Scientist: Let's start with the sequences. The target is an ORF6C domain-containing protein from Lactobacillaceae, possibly one domain of it: MKELTPMDAAKQALINQNKQGEILVNVIDHVEEIADHVDEVAEKGDKQYTEIKKEMSFFRDHMLLSDGEITKIQSIVSSRATITTRAWLKKTFGSANYGGSEFFSKKYGHIISRFWSILKKHYDAQKYTAIKHVDYKDALEFVQQLNINDLPAQTMRITDKQLETLNKWEISHGYNLTEPKD
The binder is a 70-residue minibinder, and this starting design is the first reference: DEKEELEEQIEFLKAGAKTMKEQAAALKAILKQFPDYEGAQELKEEVKLLEEYVKALEKQIEKNEKELAQ

Predicted starting complex, target first:
């Protein structure tokens, strides 16, 4: 075994210090490479997130009513049309039952078609299925408020086909015939 | 356009009849669960009226469907 002189021990300590310095530089270089890679991944992630956000916003803005939303709106419009037809009969003839169920069904069809036209025009939709999902809650409030005051004068009048049905009922029940009116 | 208008009318009458059937069914369920309810007779009369309306609407739907086929 060769004994180390004090000078040999000093040289070895210096070599060891330099070797630790080389190791530290290599660690710093690896940390810098990792940091550059993390920045690159973050930039790609931000770009992908921006594209996903843009695509989601497009779908949200163009999404139409779901089947369940359509069914709910139809249910409310149908209920409002029933109430309005009965109110119109009571106002016009003094009884919601005047004319029987056949006359009711013809006037109901007239009124519900008008309510539908009002809804479509309000949302600038050519079909009820073209109403946008973002408008759903507003459309629910809109249809809940449909009433007899929303009907134009033409809808308030009795058509010739409706009058024919009404007169048949009046004859069979002993009432005076309702006359055509402009 | 006239054909499309008639198709929409049929669709709305069908939705109306469906809604009235569901309302009648709901009232019948209430009458079954609470037969001694003070207003039970009024509910029974409303059920009868709704069922008569449904029959009239279904008759009108059938008439409109025949017209559409011509």
């Amino acid at each position: 075994m060769k004994e180390l002189t004090p000078m040999d021990a000093a040289k070895q300590a210096l070599i060891n210090q330099n070797k630790q310095g080389e190791i530290l530089v290599n660690v710093i270089d690896h940390v810098e490479e990792i940091a550059d890679h993390v920045d690159e991944v973050a930039e790609k992630g931000d770009k992908q997130y921006t594209e996903i956000k843009k695509e989601m916003s497009f779908f949200r803005d163009h999404m139409l009513l779901s089947d369940g939303e359509i069914t709910k709106i139809q249910s409310i419009v149908s209920s409002r049309a029933t109430i309005t037809t009965r109110a119109w009969l009571k106002k016009t003839f003094g009884s919601a039952n005047y004319g029987g169920s056949e006359f009711f069904s013809k006037k109901y069809g007239h009124i519900i078609s008008r309510f539908w036209s009002i809804l479509k025009k309000h949302y600038d939709a050519q079909k009820y299925t073209a109403i946008k999902h973002v408008d759903y809650k507003d459309a629910l409030e809109f249809v809940q408020q449909l009433n007899i005051n929303d009907l134009p004068a033409q809808t308030m009048r009795i058509t010739d086909k409706q009058l024919e049905t009404l007169n048949k009922w009046e004859i069979s029940h002993g009432y005076n015939l309702t006359e055509p009116k402009d | 356009d006239e054909k499309e208008e008639l198709e929409e009318q049929i669709e709305f009458l069908k939705a109306g009849a469906k809604t009235m059937k569901e309302q009648a069914a709901a009232l019948k369920a209430i009458l079954k669960q609470f037969p001694d309810y003070e207003g039970a007779q009024e509910l029974k009369e409303e059920v009868k009226l709704l069922e008569e309306y449904v029959k009239a609407l279904e008759k009108q739907i059938e008439k409109n469907e025949k017209e559409l086929a011509q």
Where does the binder sit?

Colleague: Two binder helices lie against a mostly helical surface of the target. From helix 1, Phe12 packs on target Ile112, Trp116 and Tyr128, while Met20 packs on Thr82, Phe104 and Tyr108. From helix 2, Tyr53 packs on Ser101 and Phe104, and Leu57 on Ser105 and Tyr108. Charged pairs surround these contacts: binder Glu8 with target Lys120, Glu46 with Arg86, and Lys59 with Glu102. All of this is computed: no laboratory measurement enters, and every statement about binding is a prediction.

Scientist: The first variant has two replacements in helix 2, Y53D and K59N. How does it compare with the reference?

Colleague: It is a far poorer predicted binder, so the reference stays. Tyr53 packs on target Ser101 and Phe104, and Lys59 pairs with Glu102. The variant's predicted complex is too uncertain to show what replaces those contacts. Asp53 is small and charged where an aromatic ring was, and Asn59 has no charge to offer Glu102. Either change could plausibly hurt, and the pair doesn't separate them.

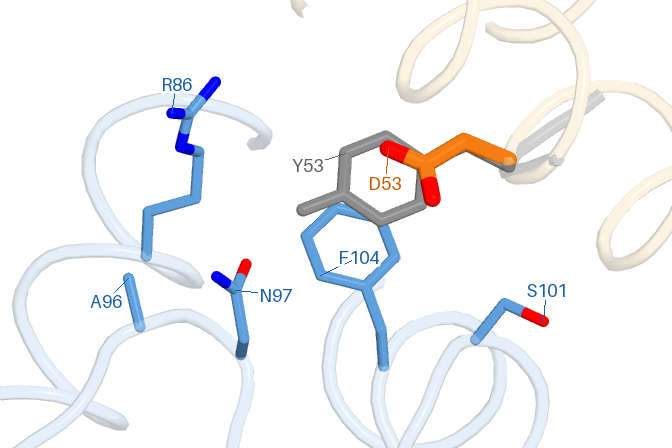
Close-up of Y53D, with the variant laid onto the earlier design's pose: old side chain gray, new one orange, and target residues, including Arg86, Ser101 and Phe104, blue. Each close-up shows one of several predicted models, with close polar atoms joined by dashes; some don't hold up in repeat predictions, and the text doesn't count them.

Scientist: Now helix 1, with E11K and Q23W together. What happens?

Colleague: This variant is also a far poorer predicted binder. In the reference, Glu11 hydrogen-bonds to and packs on target Tyr128, and Gln23 hydrogen-bonds to Ser79. The new arrangement can't be read with confidence. E11K reverses a charge, and Q23W puts a bulky aromatic in place of a polar side chain; the prediction doesn't say which matters more.

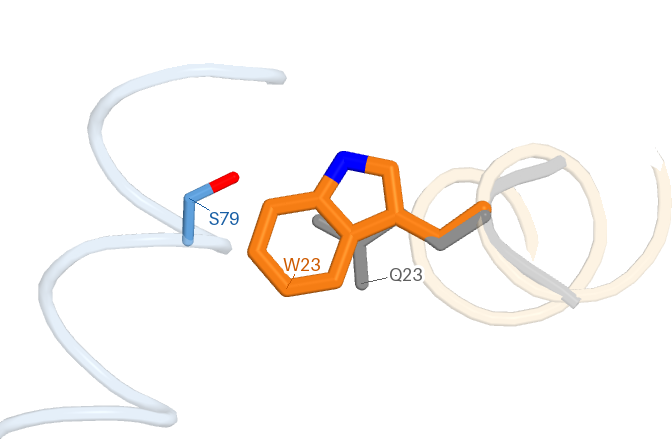
Close-up of Q23W beside target Ser79.

Scientist: Take a single replacement in helix 2, L49Q. Better or poorer?

Colleague: L49Q is a better predicted binder and becomes the reference. Leu49 only grazes target Arg86 and Asn97, whereas Gln49 hydrogen-bonds to both. The likely reason is polarity: an amide can bond with these two polar residues, and leucine's side chain can't. Since nothing else changes, the gain belongs to this replacement.

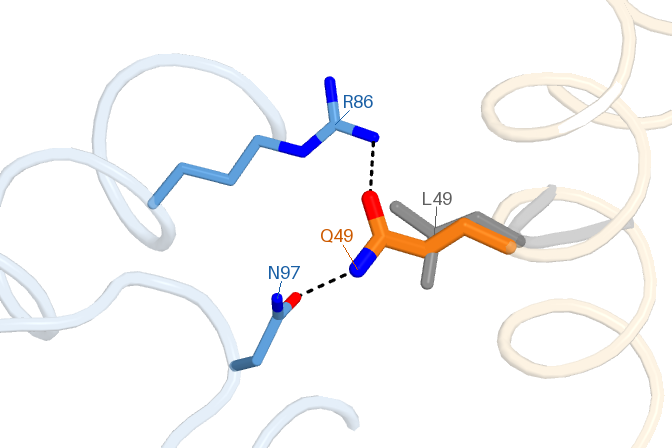
Close-up of L49Q with target Arg86 and Asn97.

Scientist: With Gln49 in place, the next variant carries F12Q in helix 1 and Y53I in helix 2. How does it do?

Colleague: It is a far poorer predicted binder than the Gln49 reference. Phe12 packs on target Ile112, Ser113, Trp116 and Tyr128; Gln12 keeps only Trp116. Ile53 still packs on Ser101 and Phe104 but loses Tyr53's packing and hydrogen bond to Arg86. Binder Gln9 also loses its contacts with Gly109 and Ser113. Losing an aromatic ring at both positions probably contributes, though their shares can't be separated.

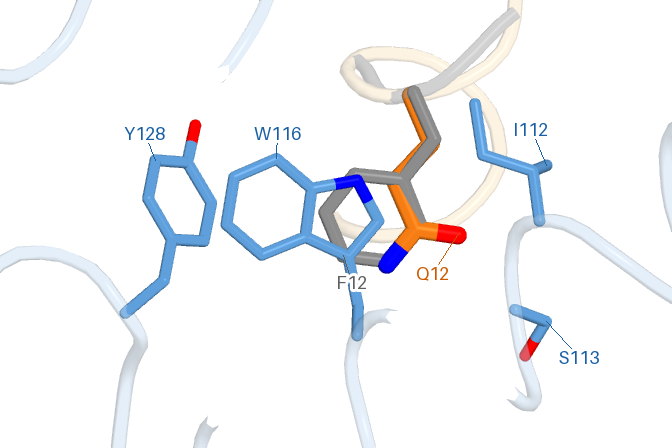
Close-up of F12Q with target Ile112, Ser113, Trp116 and Tyr128.

Scientist: What about L57F alone, in the middle of the helix 2 contact?

Colleague: L57F is a far poorer predicted binder, despite touching more of the target. Leu57 packs on target Ser105 and Tyr108; Phe57 keeps both and adds Phe104. Elsewhere, though, Met20 loses Tyr108 and Tyr53 loses its hydrogen bond to Arg86. Perhaps the larger ring disturbs its neighbors, but those modest losses don't fully explain so large a drop.

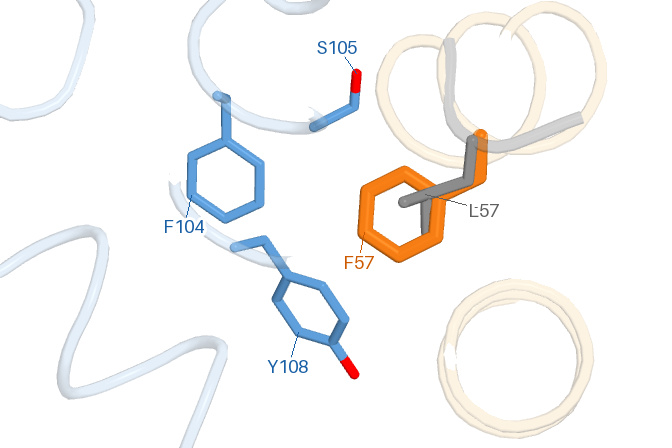
Close-up of L57F with target Phe104, Ser105 and Tyr108.

Scientist: Then consider A56Q with L57M, two adjacent replacements in helix 2.

Colleague: Together they make a far poorer predicted binder. Ala56 packs on target Ser101, and Leu57 on Ser105 and Tyr108. The variant gives no dependable placement for either new side chain. Gln56 is much larger than alanine, so crowding is a possible cause, but the effect of L57M can't be split off.

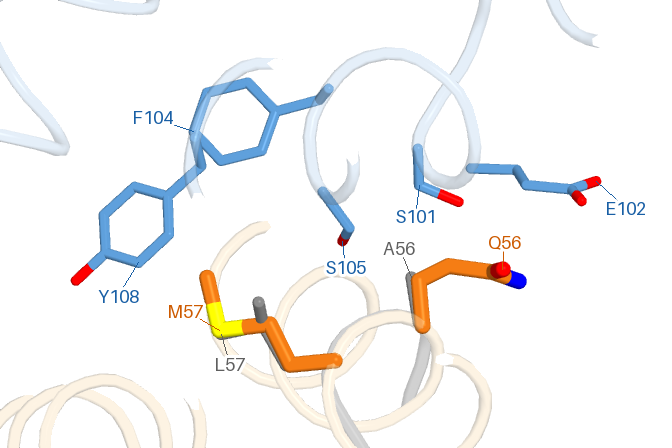
Close-up of A56Q and L57M near target Ser101, Ser105 and Tyr108.

Scientist: Another variant changes Gln49 again, to glutamate, and adds A56H. So Q49E and A56H: what is the result?

Colleague: A far poorer predicted binder; Gln49 and Ala56 remain in the reference. Gln49 hydrogen-bonds to target Arg86 and Asn97, and Ala56 packs on Ser101. Glutamate's charge might be expected to suit Arg86, yet the model doesn't settle on a clear complex. His56 is bulkier than alanine, which may be part of the trouble, but the two effects are tangled.

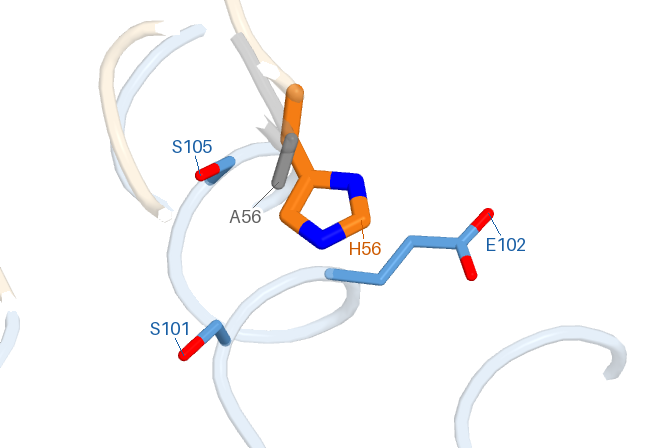
Close-up of A56H with target Ser101, Glu102 and Ser105.

Scientist: How does the reference compare with a variant carrying L13K on helix 1 and L57G on helix 2?

Colleague: The variant is a far poorer predicted binder. Leu13 has only a light contact with target Tyr108 and Gly109, and Lys13 merely brushes Gly109. At position 57, leucine's packing on Ser105 and Tyr108 disappears, leaving a hydrogen bond from the glycine's backbone to Ser105. Gln9 loses its contacts too. Glycine has no side chain to pack with, a probable part of the loss, although L13K comes with it.

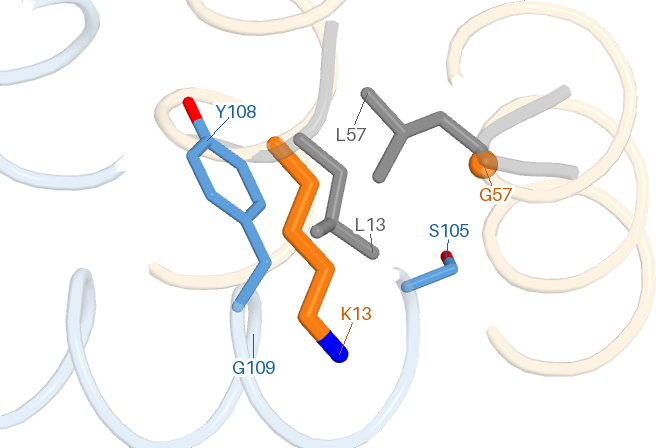
Close-up of L57G and L13K with target Ser105, Tyr108 and Gly109.

Scientist: Now two neighbors near the start of helix 1, E8R and Q9V.

Colleague: This is again a far poorer predicted binder. Glu8's salt bridge to target Lys120 goes, and Arg8 finds no steady partner. Gln9 bonds to the backbone of Gly109 and to Ser113, while Val9 just grazes Ser113. Arginine carries the same charge as Lys120, so repulsion is a fair inference, but Q9V may also contribute.

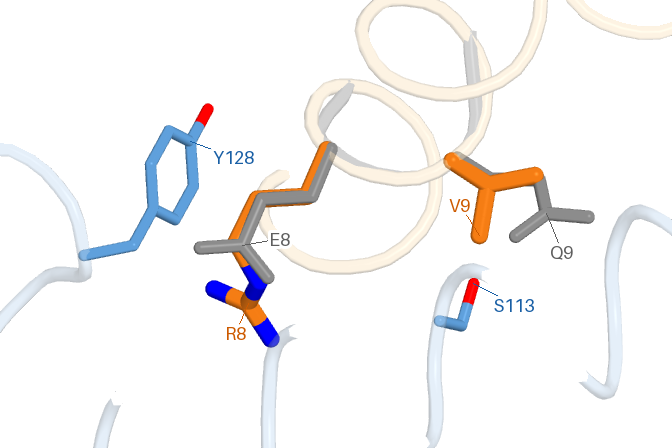
Close-up of Q9V and E8R, with the old binder laid onto the new pose, near target Ser113 and Tyr128.

Scientist: And if position 8 becomes uncharged instead, with E8I and E11Q?

Colleague: That variant, too, is a far poorer predicted binder. The reference has Glu8 paired with target Lys120 and Glu11 bonded to and packed on Tyr128. No trustworthy contacts emerge for the replacements. Ile8 can't form a salt bridge with Lys120, which probably costs something; the part played by E11Q stays open.

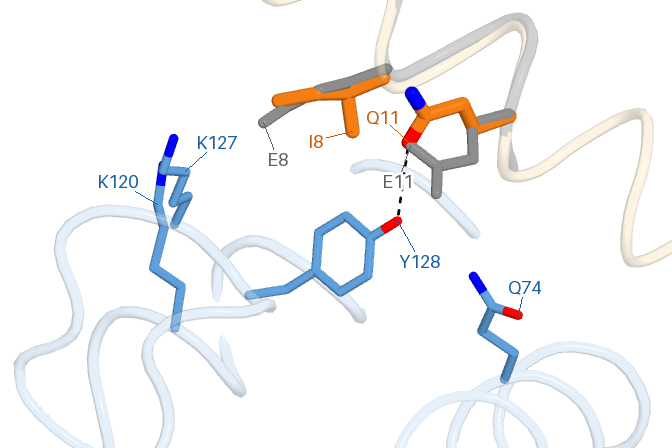
Close-up of E11Q and E8I near target Lys120, Lys127 and Tyr128.

Scientist: Try Q9S on helix 1 with E52Y on helix 2.

Colleague: The pair gives a far poorer predicted binder. Gln9 reaches target Gly109 and Ser113, while Glu52 has only a marginal contact with Ser101. The variant's interface is left unresolved. Ser9 is polar but shorter, so it may not reach as well. Tyr52 is a large change at the edge, and its effect isn't isolated.

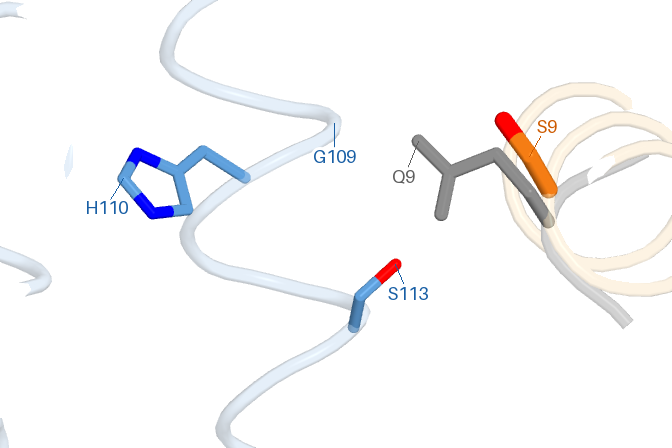
Close-up of Q9S with target Gly109, His110 and Ser113.

Scientist: The next variant puts tyrosine at two helix 1 positions: F12Y and T19Y. How does it compare?

Colleague: It is a better predicted binder and takes over as the reference. Tyr12 keeps all of Phe12's packing on target Ile112, Ser113, Trp116 and Tyr128. Tyr19 extends Thr19's packing on Ser78 to Ser79 and adds a hydrogen bond there, while Gln23 gives up its own bond to Ser79. The visible gain is at position 19, where a larger side chain with a hydroxyl can both pack and bond. Still, the two replacements come together, so the credit is shared.

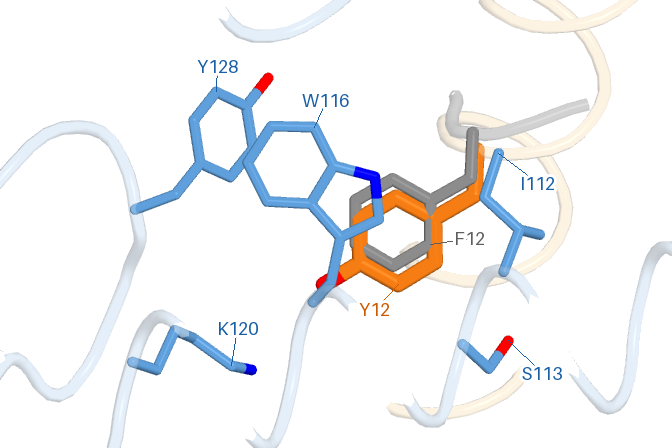
Close-up of F12Y with target Ile112, Ser113, Trp116 and Tyr128.

Scientist: From that new reference, what do Q9T and Y19S do?

Colleague: They make a poorer predicted binder, a plain drop rather than a large one. Gln9's bond to the backbone of target Gly109 becomes a faint contact with Ser113. Tyr19's packing and hydrogen bond shrink to light touches on Ser75, Ser78 and Ser79. Both new side chains are smaller, which plausibly explains the thinner contact, though not how much each costs.

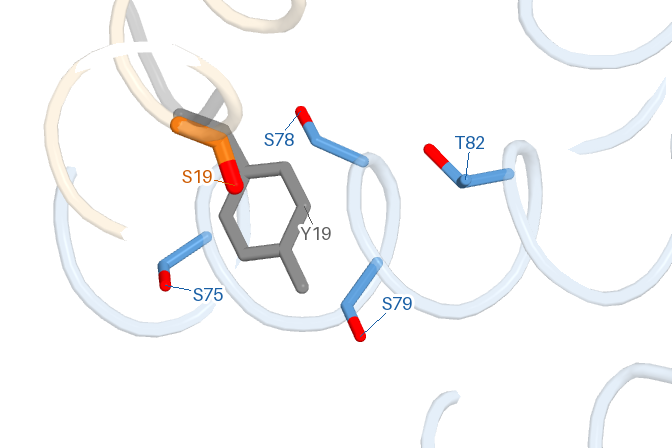
Close-up of Y19S with target Ser75, Ser78, Ser79 and Thr82.

Scientist: Position 12 changes again in a variant with Y12W and A15P. Does another aromatic serve there?

Colleague: Not in this pairing: it is a far poorer predicted binder. Trp12 keeps target Ser113 and Trp116 but loses Ile112 and Tyr128. Pro15 still packs on Gln74, yet Glu8, Gln9 and Glu11 lose their polar contacts. Proline tends to disrupt helices, so A15P is a likely contributor; the variant can't clear or condemn tryptophan by itself.

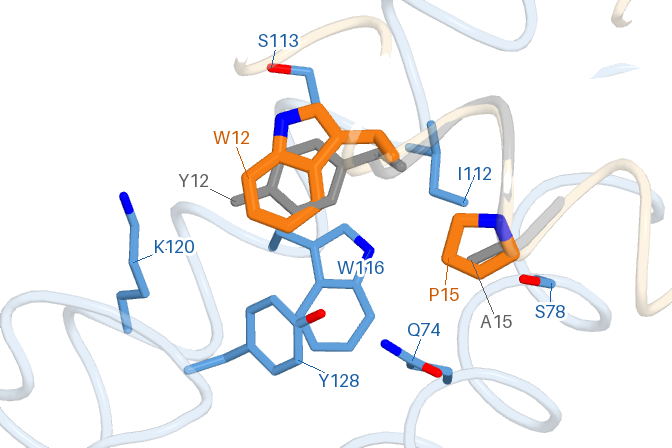
Close-up of Y12W and A15P with target Gln74, Ile112, Ser113, Trp116 and Tyr128.

Scientist: Now Q9M with L13F, both on helix 1 and still measured against the double-tyrosine reference.

Colleague: This variant is a better predicted binder and becomes the reference. Met9 trades Gln9's hydrogen bond to the backbone of target Gly109 for packing on Gly109 and Ser113. Phe13 packs on Tyr108, as Leu13 does, and adds Gly109. More nonpolar surface in contact is the probable benefit, shared between the two. Lys59 loses its salt bridge to Glu102, yet the prediction still improves.

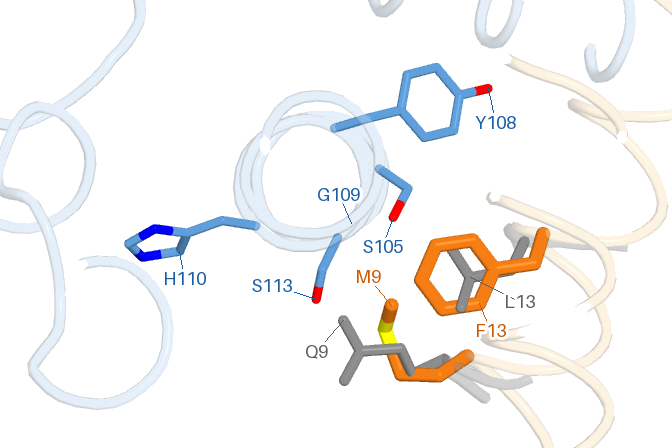
Close-up of Q9M and L13F with target Tyr108, Gly109 and Ser113.

Scientist: What does M20Q do on its own?

Colleague: M20Q is a far poorer predicted binder. Met20 packs on target Thr82, Phe104 and Tyr108, between the contacts of the two helices' larger side chains. The glutamine version has no well-defined predicted complex. As the only change, it carries the whole loss; a polar amide is probably a poor match for the two aromatic rings.

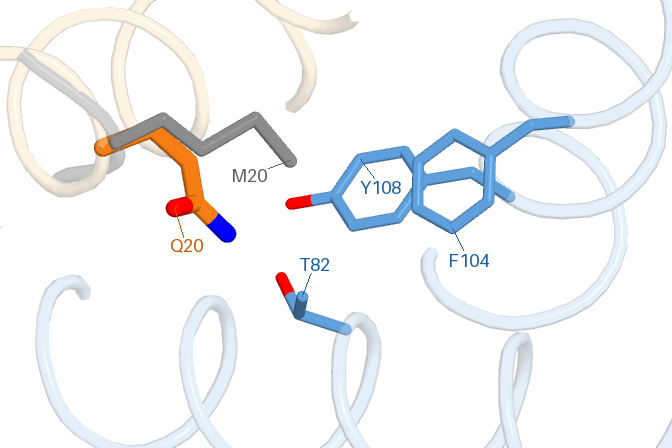
Close-up of M20Q, with the variant laid onto the earlier design's pose, near target Thr82, Phe104 and Tyr108.

Scientist: And Y19T together with Y53E?

Colleague: A far poorer predicted binder, so the Met9 and Phe13 design remains the reference. Tyr19 packs on target Ser78 and Ser79 and bonds to Ser79; Tyr53 packs on Arg86, Ser101 and Phe104 and bonds to Arg86. The prediction for the variant is too unsure to trace its contacts. Thr19 is smaller, and Glu53 swaps an aromatic ring for a charge. Both may matter, but their shares are unknown.

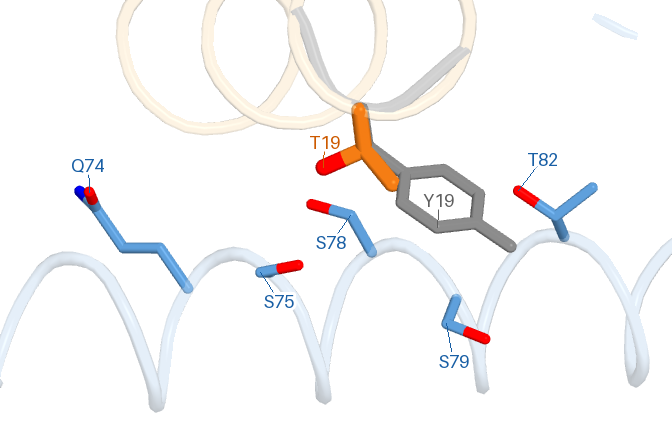
Close-up of Y19T, with the variant laid onto the earlier design's pose, near target Ser75, Ser78, Ser79 and Thr82.

Scientist: So which design comes out best overall?

Colleague: The one with L49Q, F12Y, T19Y, Q9M and L13F, a far better predicted binder than the starting design, with a confidently predicted interface: DEKEELEEMIEYFKAGAKYMKEQAAALKAILKQFPDYEGAQELKEEVKQLEEYVKALEKQIEKNEKELAQ

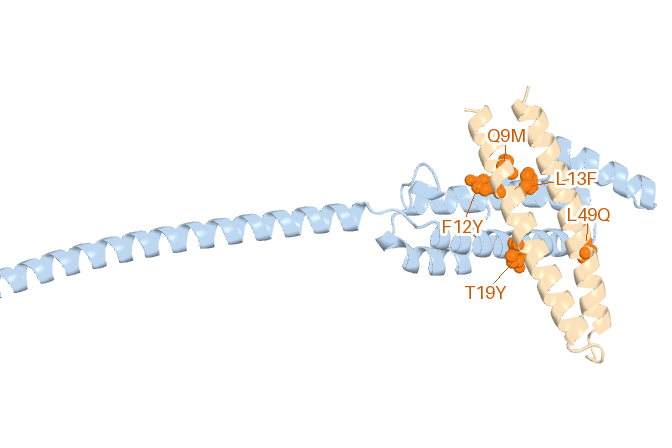
The whole final complex, target pale blue and binder pale orange, with the side chains that differ from the start as orange spheres.

Scientist: What does this target want from a binder?

Colleague: The predictions favor a nonpolar and aromatic center with polar contacts around it. On helix 1, position 20 wants methionine's nonpolar bulk against target Phe104 and Tyr108; glutamine fails there by itself. Position 12 favors phenylalanine or tyrosine against Ile112, Trp116 and Tyr128. Glutamine and tryptophan both accompany large losses, but each comes with another replacement.

On helix 2, leucine suits position 57: phenylalanine alone is far poorer, and methionine and glycine do badly in pairs. Tyrosine is favored at 53, where aspartate, isoleucine and glutamate all appear in far poorer pairs. Small alanine is the safer choice at 56, since glutamine and histidine both coincide with large drops.

Scientist: And around that center?

Colleague: Glutamine at 49 has the clearest support, bonding to target Arg86 and Asn97. Tyrosine at 19 is favored for Ser78 and Ser79, and methionine at 9 with phenylalanine at 13 for the surface around Tyr108, Gly109 and Ser113, though those gains come from pairs. Keep glutamate at 8 facing Lys120, and be cautious about replacing Glu11 near Tyr128. The predictions advise against polar or charged side chains in the center, extra bulk at 56 or 57, and positive charge beside Lys120. By contrast, the Lys59 salt bridge looks dispensable, as the best design lacks it.